# Nanobody variants against a MerR family transcriptional regulator

Target, a MerR family transcriptional regulator (possibly a single domain): MSHQGAHDADQPLRGYRGLAKGVTRRAPSDTSLSLDKPIYTISVASEILQTHPRTLMMYEHLGLVVPKRTSTNRRRFSQRDIRKLQAIQTLTRQHGVNLNGARYVLRLLRILVDNGLSAPPELRDLDVKELDV

Starting nanobody, numbered sequentially rather than by an antibody scheme: QVQLQESGGGLVQAGGSLRLSCAASGSTSGIVVMGWYRQAPGKLRELVAAITTRGNTLYADSVKGRFTISRDNAKNTVYLQMNSLKAEDTAVYYCNAISLRGGRIYEYWGQGTQVTVSS

Modelled complex:
Amino acid sequence: MSHQGAHDADQPLRGYRGLAKGVTRRAPSDTSLSLDKPIYTISVASEILQTHPRTLMMYEHLGLVVPKRTSTNRRRFSQRDIRKLQAIQTLTRQHGVNLNGARYVLRLLRILVDNGLSAPPELRDLDVKELDV
Amino acid sequence: QVQLQESGGGLVQAGGSLRLSCAASGSTSGIVVMGWYRQAPGKLRELVAAITTRGNTLYADSVKGRFTISRDNAKNTVYLQMNSLKAEDTAVYYCNAISLRGGRIYEYWGQGTQVTVSS
Repeated sequence: MSHQGAHDADQPLRGYRGLAKGVTRRAPSDTSLSLDKPIYTISVASEILQTHPRTLMMYEHLGLVVPKRTSTNRRRFSQRDIRKLQAIQTLTRQHGVNLNGARYVLRLLRILVDNGLSAPPELRDLDVKELDV
Repeated sequence: QVQLQESGGGLVQAGGSLRLSCAASGSTSGIVVMGWYRQAPGKLRELVAAITTRGNTLYADSVKGRFTISRDNAKNTVYLQMNSLKAEDTAVYYCNAISLRGGRIYEYWGQGTQVTVSS
């Protein structure tokens, strides 16, 4: 969810709407956020991920994330974008995988999950089911 | 690990004002964003406003210019000042917090507080 220094007149590009690993308290299912709703500005996204906006811009340039743009060409990140970026950070920082490797690991993990197979134990700290890989 | 308690909801006439408060308690040091979402009957929950610990804010277009989010970091409390209220603002308002721990994002919700705007 949930949610900045840019007080842009941002607009949702699509209405849909909801990650949450380690969720302690949940709203009812009718109240879940859409994972694809583009709500986070680059400054808020960078604060959530504890990184610099330049890092997020680099990831976009490399095609690792493709945030939506408002009519004034400002980036808006969805929850799904944030989850993918966090998964990349986990792979690079905790598992020693370089950026190209992280792309392939996420794709392979998604294939395993999509076919009902378990991830290797060492990578079960990643939840790739809802990622756009 | 984080508990959120909302207060300040109620019944108000259109054009009026309310101020919502949300206090966070528990393991609050990892919180990076707090904010407010709302849900009207038959509708999906939507973002209203959010504020980071550094003061960056984000508003839904429908409330921009009418609502102001603020934060007291010392008290781990966020406030939503709602002015010029309209009937379409009627909803349950939920406090939300995003925490980052060990490279993972955790999300916490309050129980909600009803805001009803009468015409």

All structures and binding outcomes here are computational predictions, and none has been measured.

## 1. L58→Q

Binder L58, in CDR2, rests against target Y40. With glutamine here, the modelled interface improves greatly, and the variant becomes the incumbent. Q58 touches target Y40 and T41 and hydrogen-bonds to the I39 and T41 backbone, while binder Y37 and E107 gain hydrogen bonds to target Y40 and Q79, respectively. The amide probably satisfies exposed backbone groups that leucine cannot.

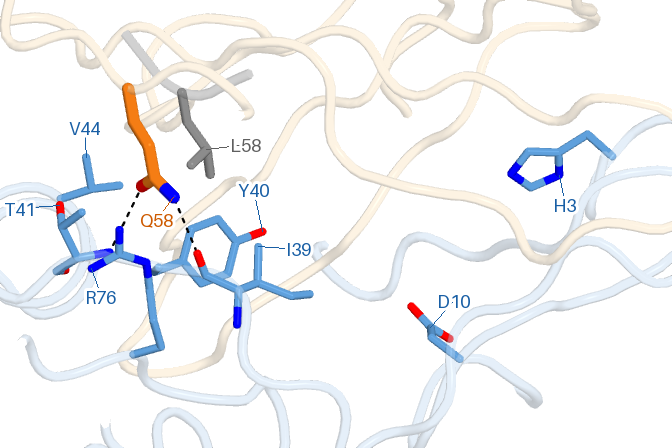
L58→Q near target I39, Y40 and T41, with the old side chain gray, the new one orange and target residues blue. Only one of the repeated predictions is pictured each time, with dashes for its possible hydrogen bonds; some don't hold up in repeat predictions, and the text doesn't count them.

## 2. R101→S and Y108→R

Neither CDR3 residue touches the target consistently. The variant performs comparably in silico, so the incumbent stays. Both replacements also lack stable contacts, which may explain the tolerance, although binder I98 loses touch with target Y40.

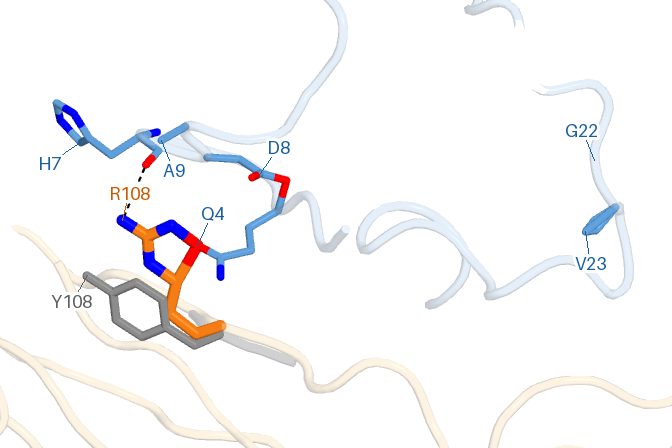
Y108→R near target H7, D8 and G22.

## 3. T52→D and Q58→D

In CDR2, T52 touches target V44 and hydrogen-bonds to E47, while Q58 binds the I39–T41 backbone. This variant is far less likely to bind, by the model, and is dropped. No reliable complex emerges. Plausibly, D52 repels target E47 and D58 cannot donate glutamine's hydrogen bonds.

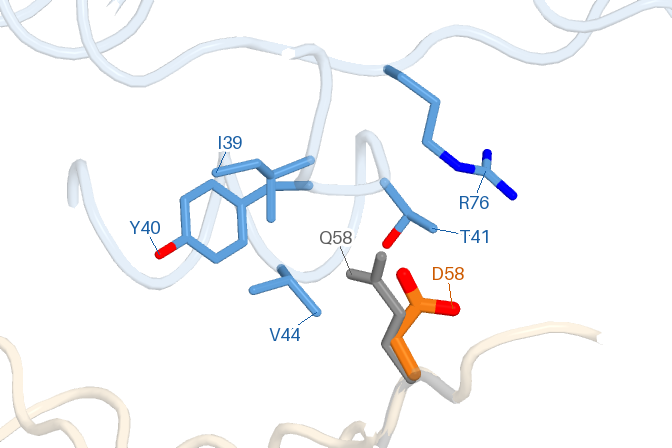
Q58→D, overlaid on the incumbent's pose, near target I39, Y40 and T41.

## 4. Y106→R and E107→K

In CDR3, Y106 grazes target K21 and E107 hydrogen-bonds to target Q79. Predicted binding is essentially unchanged, and the incumbent remains. R106 finds no lasting partner, whereas K107 still bonds to Q79. That neutral amide can pair with either charge, perhaps explaining why the reversal is tolerated.

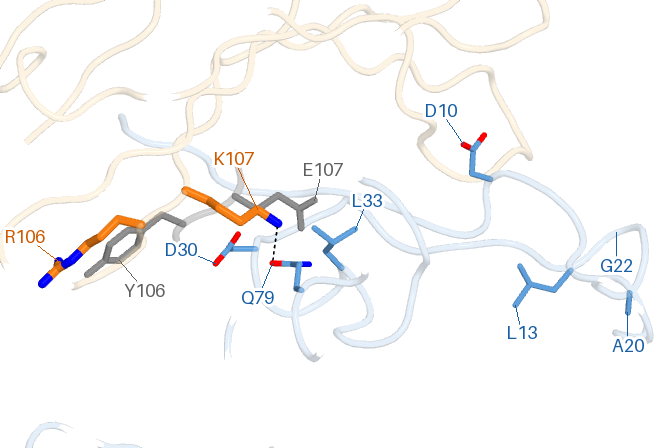
Y106→R and E107→K near target A20, D30 and Q79.

## 5. G102→R

Binder G102, in CDR3, has no persistent target contact. Arginine is expected neither to help nor to hurt, and is not retained. It too engages nothing consistently, so its charge probably goes unused.

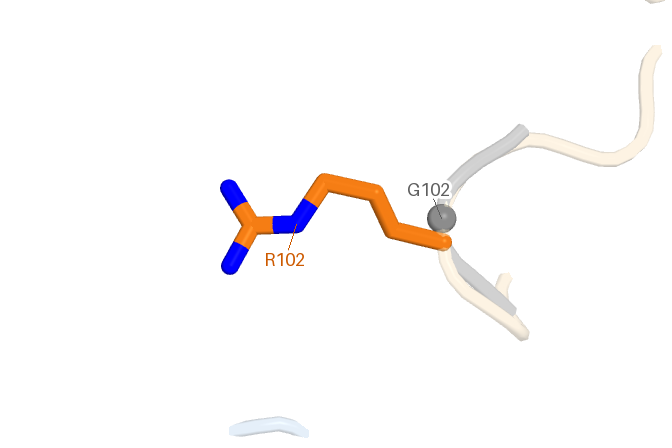
G102→R, with no target residue close enough to be drawn.

## 6. T52→N and Q58→I

Binder T52 hydrogen-bonds to target E47, and Q58 to the I39 and T41 backbone. The variant underperforms severely in silico and is discarded. The model cannot place it with confidence. Isoleucine cannot form glutamine's side-chain hydrogen bonds, and asparagine may fit poorly beside target V44, but the two effects are inseparable here.

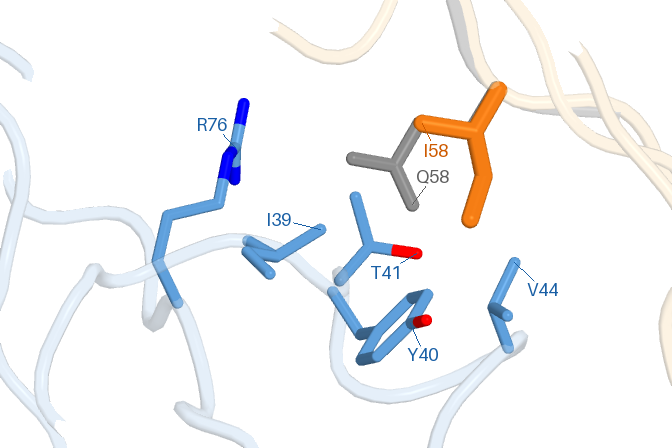
Q58→I, overlaid on the incumbent's pose, near target I39, Y40 and T41.

## 7. R101→F and Y106→Q

Binder R101 has no regular partner, and Y106 only brushes target K21. The modelled interface holds level, leaving the incumbent in place. Neither new residue makes a stable contact, again suggesting that these CDR3 side chains contribute little.

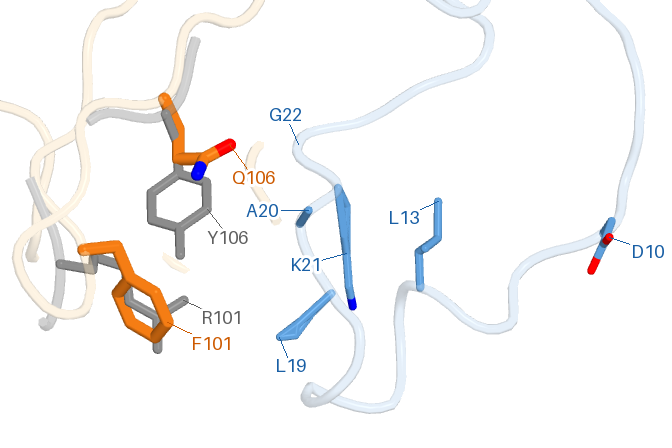
R101→F and Y106→Q near target L19, A20 and K21.

## 8. I98→L and E107→S

In CDR3, I98 lies against target Y40 and I48, and E107 hydrogen-bonds to target Q79. The variant outperforms the incumbent in silico and replaces it. L98 keeps only Y40, and S107 merely skims target D30, Q79 and R83. The benefit may come from repositioning: binder N56 now hydrogen-bonds to target S43, L100 reaches Q86, and R104 meets D127. Neither substitution can be credited alone.

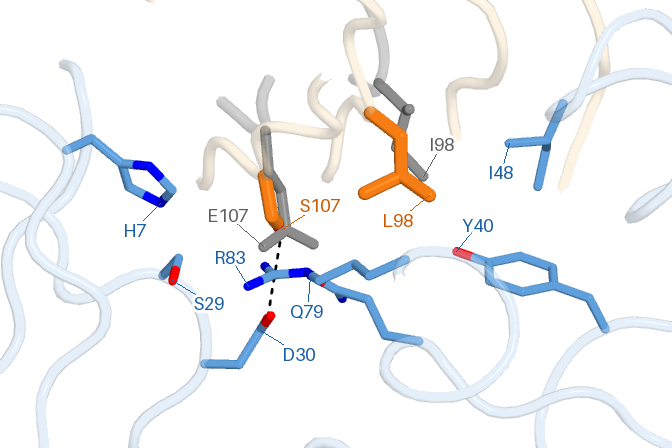
I98→L and E107→S near target Y40, I48, Q79 and R83.

## 9. L98→H and R104→K

Binder L98 touches target Y40, while R104 hydrogen-bonds to the R124–L126 backbone and lies against D127. The modelled interface deteriorates sharply, and the pair is rejected. H98 hydrogen-bonds to Y40, but K104 makes only glancing contact with target Q86 and D125. Lysine probably cannot reproduce arginine's spread of hydrogen-bond donors, though histidine may also contribute.

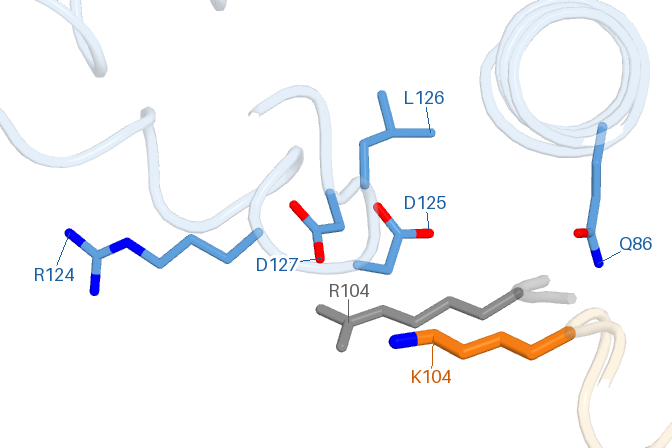
R104→K near target R124, D125, L126 and D127.

## 10. L100→F

Binder L100, in CDR3, sits against target Q50 and Q86. Phenylalanine is expected to hurt binding, so leucine stays. F100 retains Q86 but loses Q50, and binder I105 parts from target I82. The larger, rigid ring may disturb the seating of the loop.

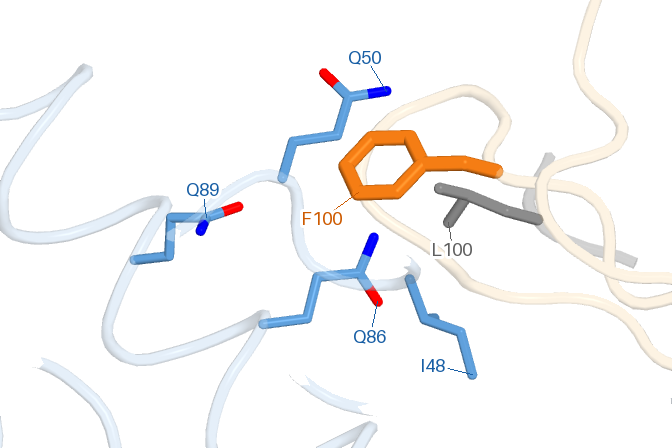
L100→F near target I48, Q50 and Q86.

## 11. T52→I and L100→A

Binder T52 contacts target V44 and E47, and L100 contacts Q50 and Q86. By the model, this variant is much less likely to bind, and it is set aside. I52 keeps both neighbours but cannot hydrogen-bond to E47, while A100 reaches only Q50. Binder N56 also loses its bonds to target S43 and E47. These losses apparently outweigh a new salt bridge from binder R54 to E47.

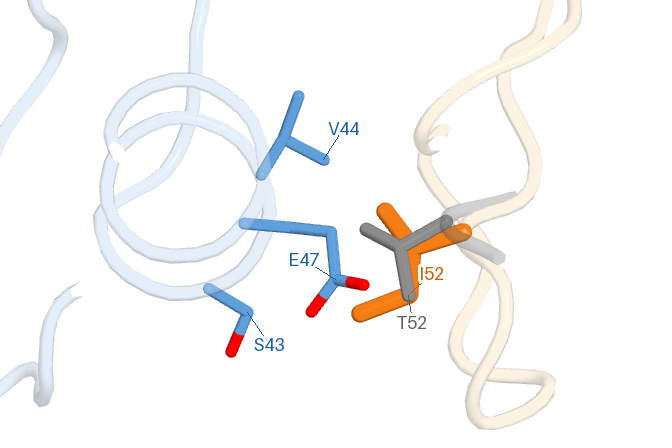
T52→I near target S43, V44 and E47.

## 12. A50→W and S107→Q

Binder A50, in CDR2, lightly touches target Y40, and S107 skims D30, Q79 and R83. The variant underperforms heavily in silico and is not kept. No dependable binding mode is found. Since position 107 has accommodated long side chains before, tryptophan crowding Y40 is the likelier, though unisolated, cause.

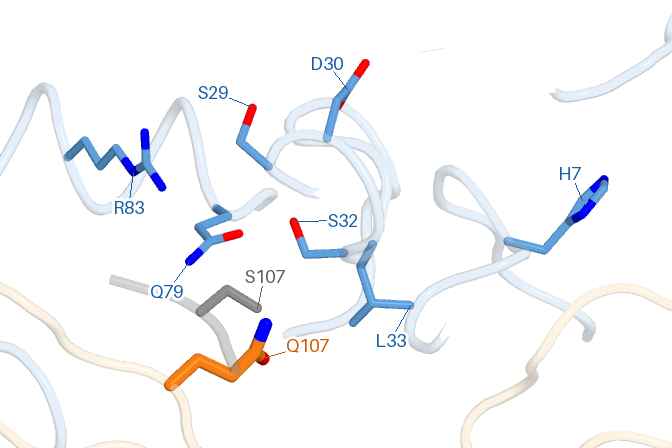
S107→Q near target D30, Q79 and R83.

## 13. G103→P and I105→V

In CDR3, G103 grazes target Q86, T90 and D125, while I105 rests on I82 and Q86. The modelled interface improves, making this variant the incumbent. P103 nestles against target T90, D125 and L126, V105 adds R83, and the binder G102 backbone hydrogen-bonds to Q86. Proline may stiffen the loop while the smaller valine lets it settle against the helix, but their shares are unknown.

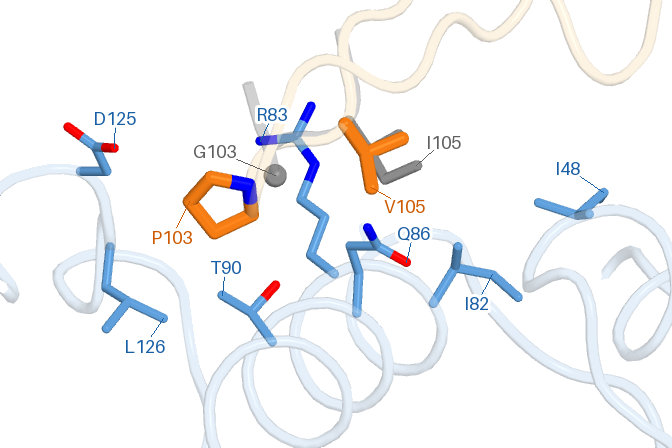
G103→P and I105→V near target I82, R83, Q86, T90 and L126.

## 14. R54→D and L100→R

Binder R54, in CDR2, lies against target E47, and L100 now touches only Q86. The pair is expected to hurt binding considerably and is dropped. R100 hydrogen-bonds to target Q50 and the I48 backbone, but D54 brings a negative charge beside E47, and the binder's N56 and G102 lose their bonds to target S43 and Q86, respectively. Repulsion is a likely factor, possibly compounded by the loss of leucine.

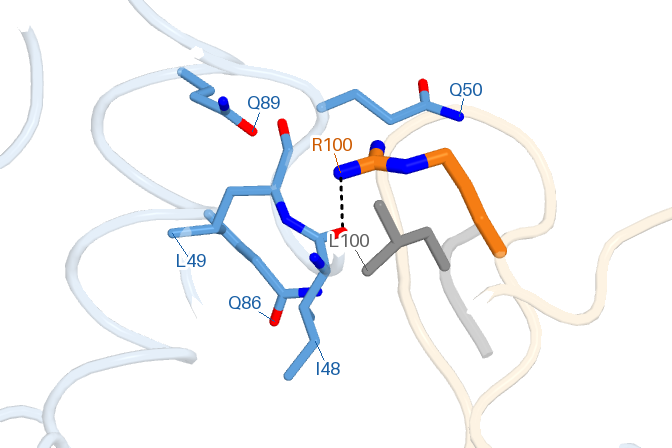
L100→R near target I48, L49 and Q50.

## 15. V33→M and T52→N

Binder V33, in CDR1, touches target I48, and T52 engages V44 and E47. The model finds this variant far less likely to bind, so the incumbent stands. It yields no trustworthy complex. Asparagine at 52 gave the same result with a different partner, which casts suspicion on it, although methionine could also crowd I48.

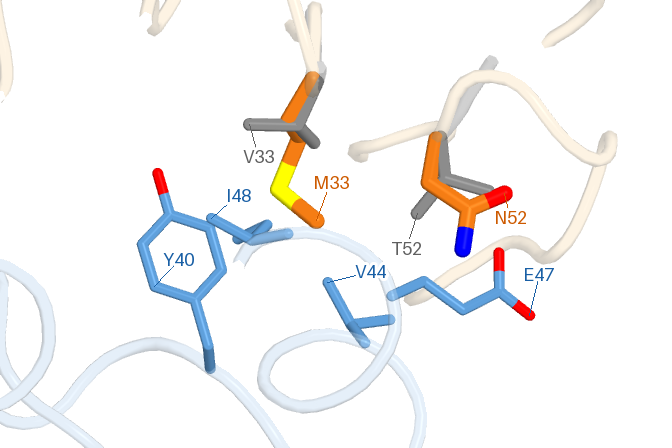
V33→M and T52→N, overlaid on the incumbent's pose, near target V44, E47 and I48.

## 16. T52→K and N56→K

Both CDR2 residues hydrogen-bond to target E47, and N56 also bonds to S43. The variant underperforms badly in silico and is rejected. Its placement on the target is uncertain. Although lysines complement the charge of E47, they are probably too long to preserve this compact network.

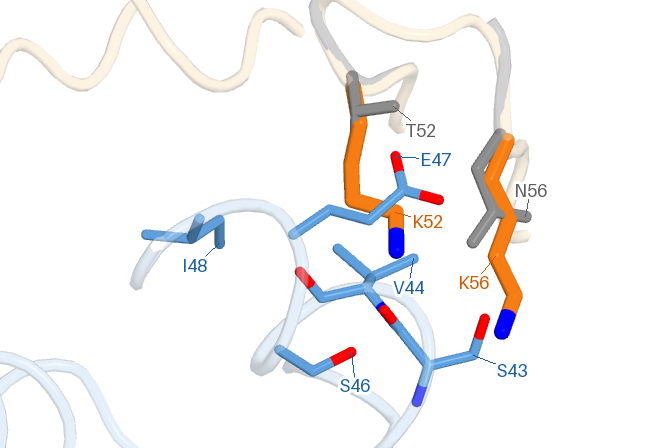
T52→K and N56→K, overlaid on the incumbent's pose, near target S43, V44 and E47.

## 17. Q58→L and S107→T

Binder Q58 hydrogen-bonds to the target I39 and T41 backbone and the T41 side chain, while S107 brushes Q79. The modelled interface deteriorates, and the incumbent is retained. T107 gains hydrogen bonds to target Q79 and R83, but L58 merely leans on I39 and Y40. Binder Y37 and N56 also lose their bonds to target Y40 and E47, respectively. Together with variant 1, this points to the loss of glutamine.

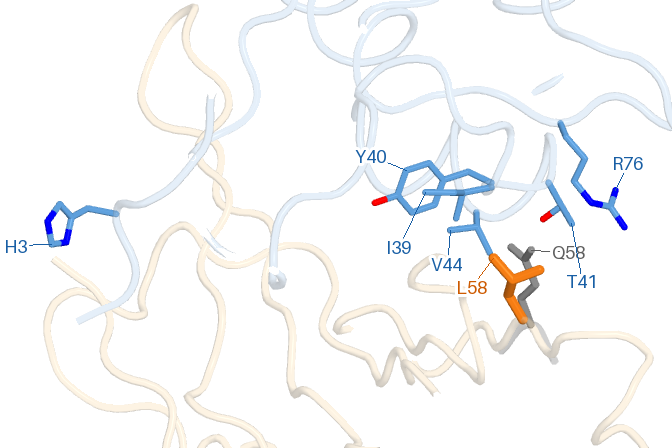
Q58→L near target I39, Y40 and T41.

## The final design and what the target favors

The best design is variant 13, which carries L58→Q, I98→L, G103→P, I105→V and E107→S. It far outperforms the starting nanobody in silico, with a confidently modelled interface.

Final sequence: QVQLQESGGGLVQAGGSLRLSCAASGSTSGIVVMGWYRQAPGKLRELVAAITTRGNTQYADSVKGRFTISRDNAKNTVYLQMNSLKAEDTAVYYCNALSLRGPRVYSYWGQGTQVTVSS

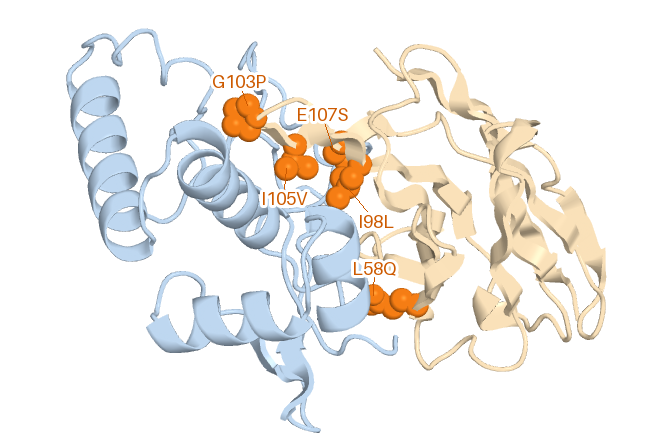
The final complex, with the target pale blue, the binder pale orange and side chains that differ from the start as orange spheres.

The predictions favor glutamine at binder position 58, hydrogen-bonding to the target I39–T41 backbone. This is the only gain traced to a single substitution. They also favor short polar side chains, T52 and N56, at target S43 and E47, with R54 alongside. Every variant replacing T52 fares much worse, though each carries a second change.

Nonpolar contact comes from binder V32 and V33 at target I48, and from framework Y37, L47 and W109 around target L33 and I39. In CDR3, the model favors moderately sized nonpolar residues: L98 at target Y40, L100 at Q86, V105 at I82–Q86 and P103 at T90. Binder R104 supplies a backbone hydrogen bond to target D125 and a salt bridge to D127.

The predictions argue against acidic residues near target E47, large aromatics at binder positions 50 and 100, and lysine at 52, 56 or 104, although only F100 was tested alone. Substitutions at binder positions 101, 102, 106 and 108 make little predicted difference.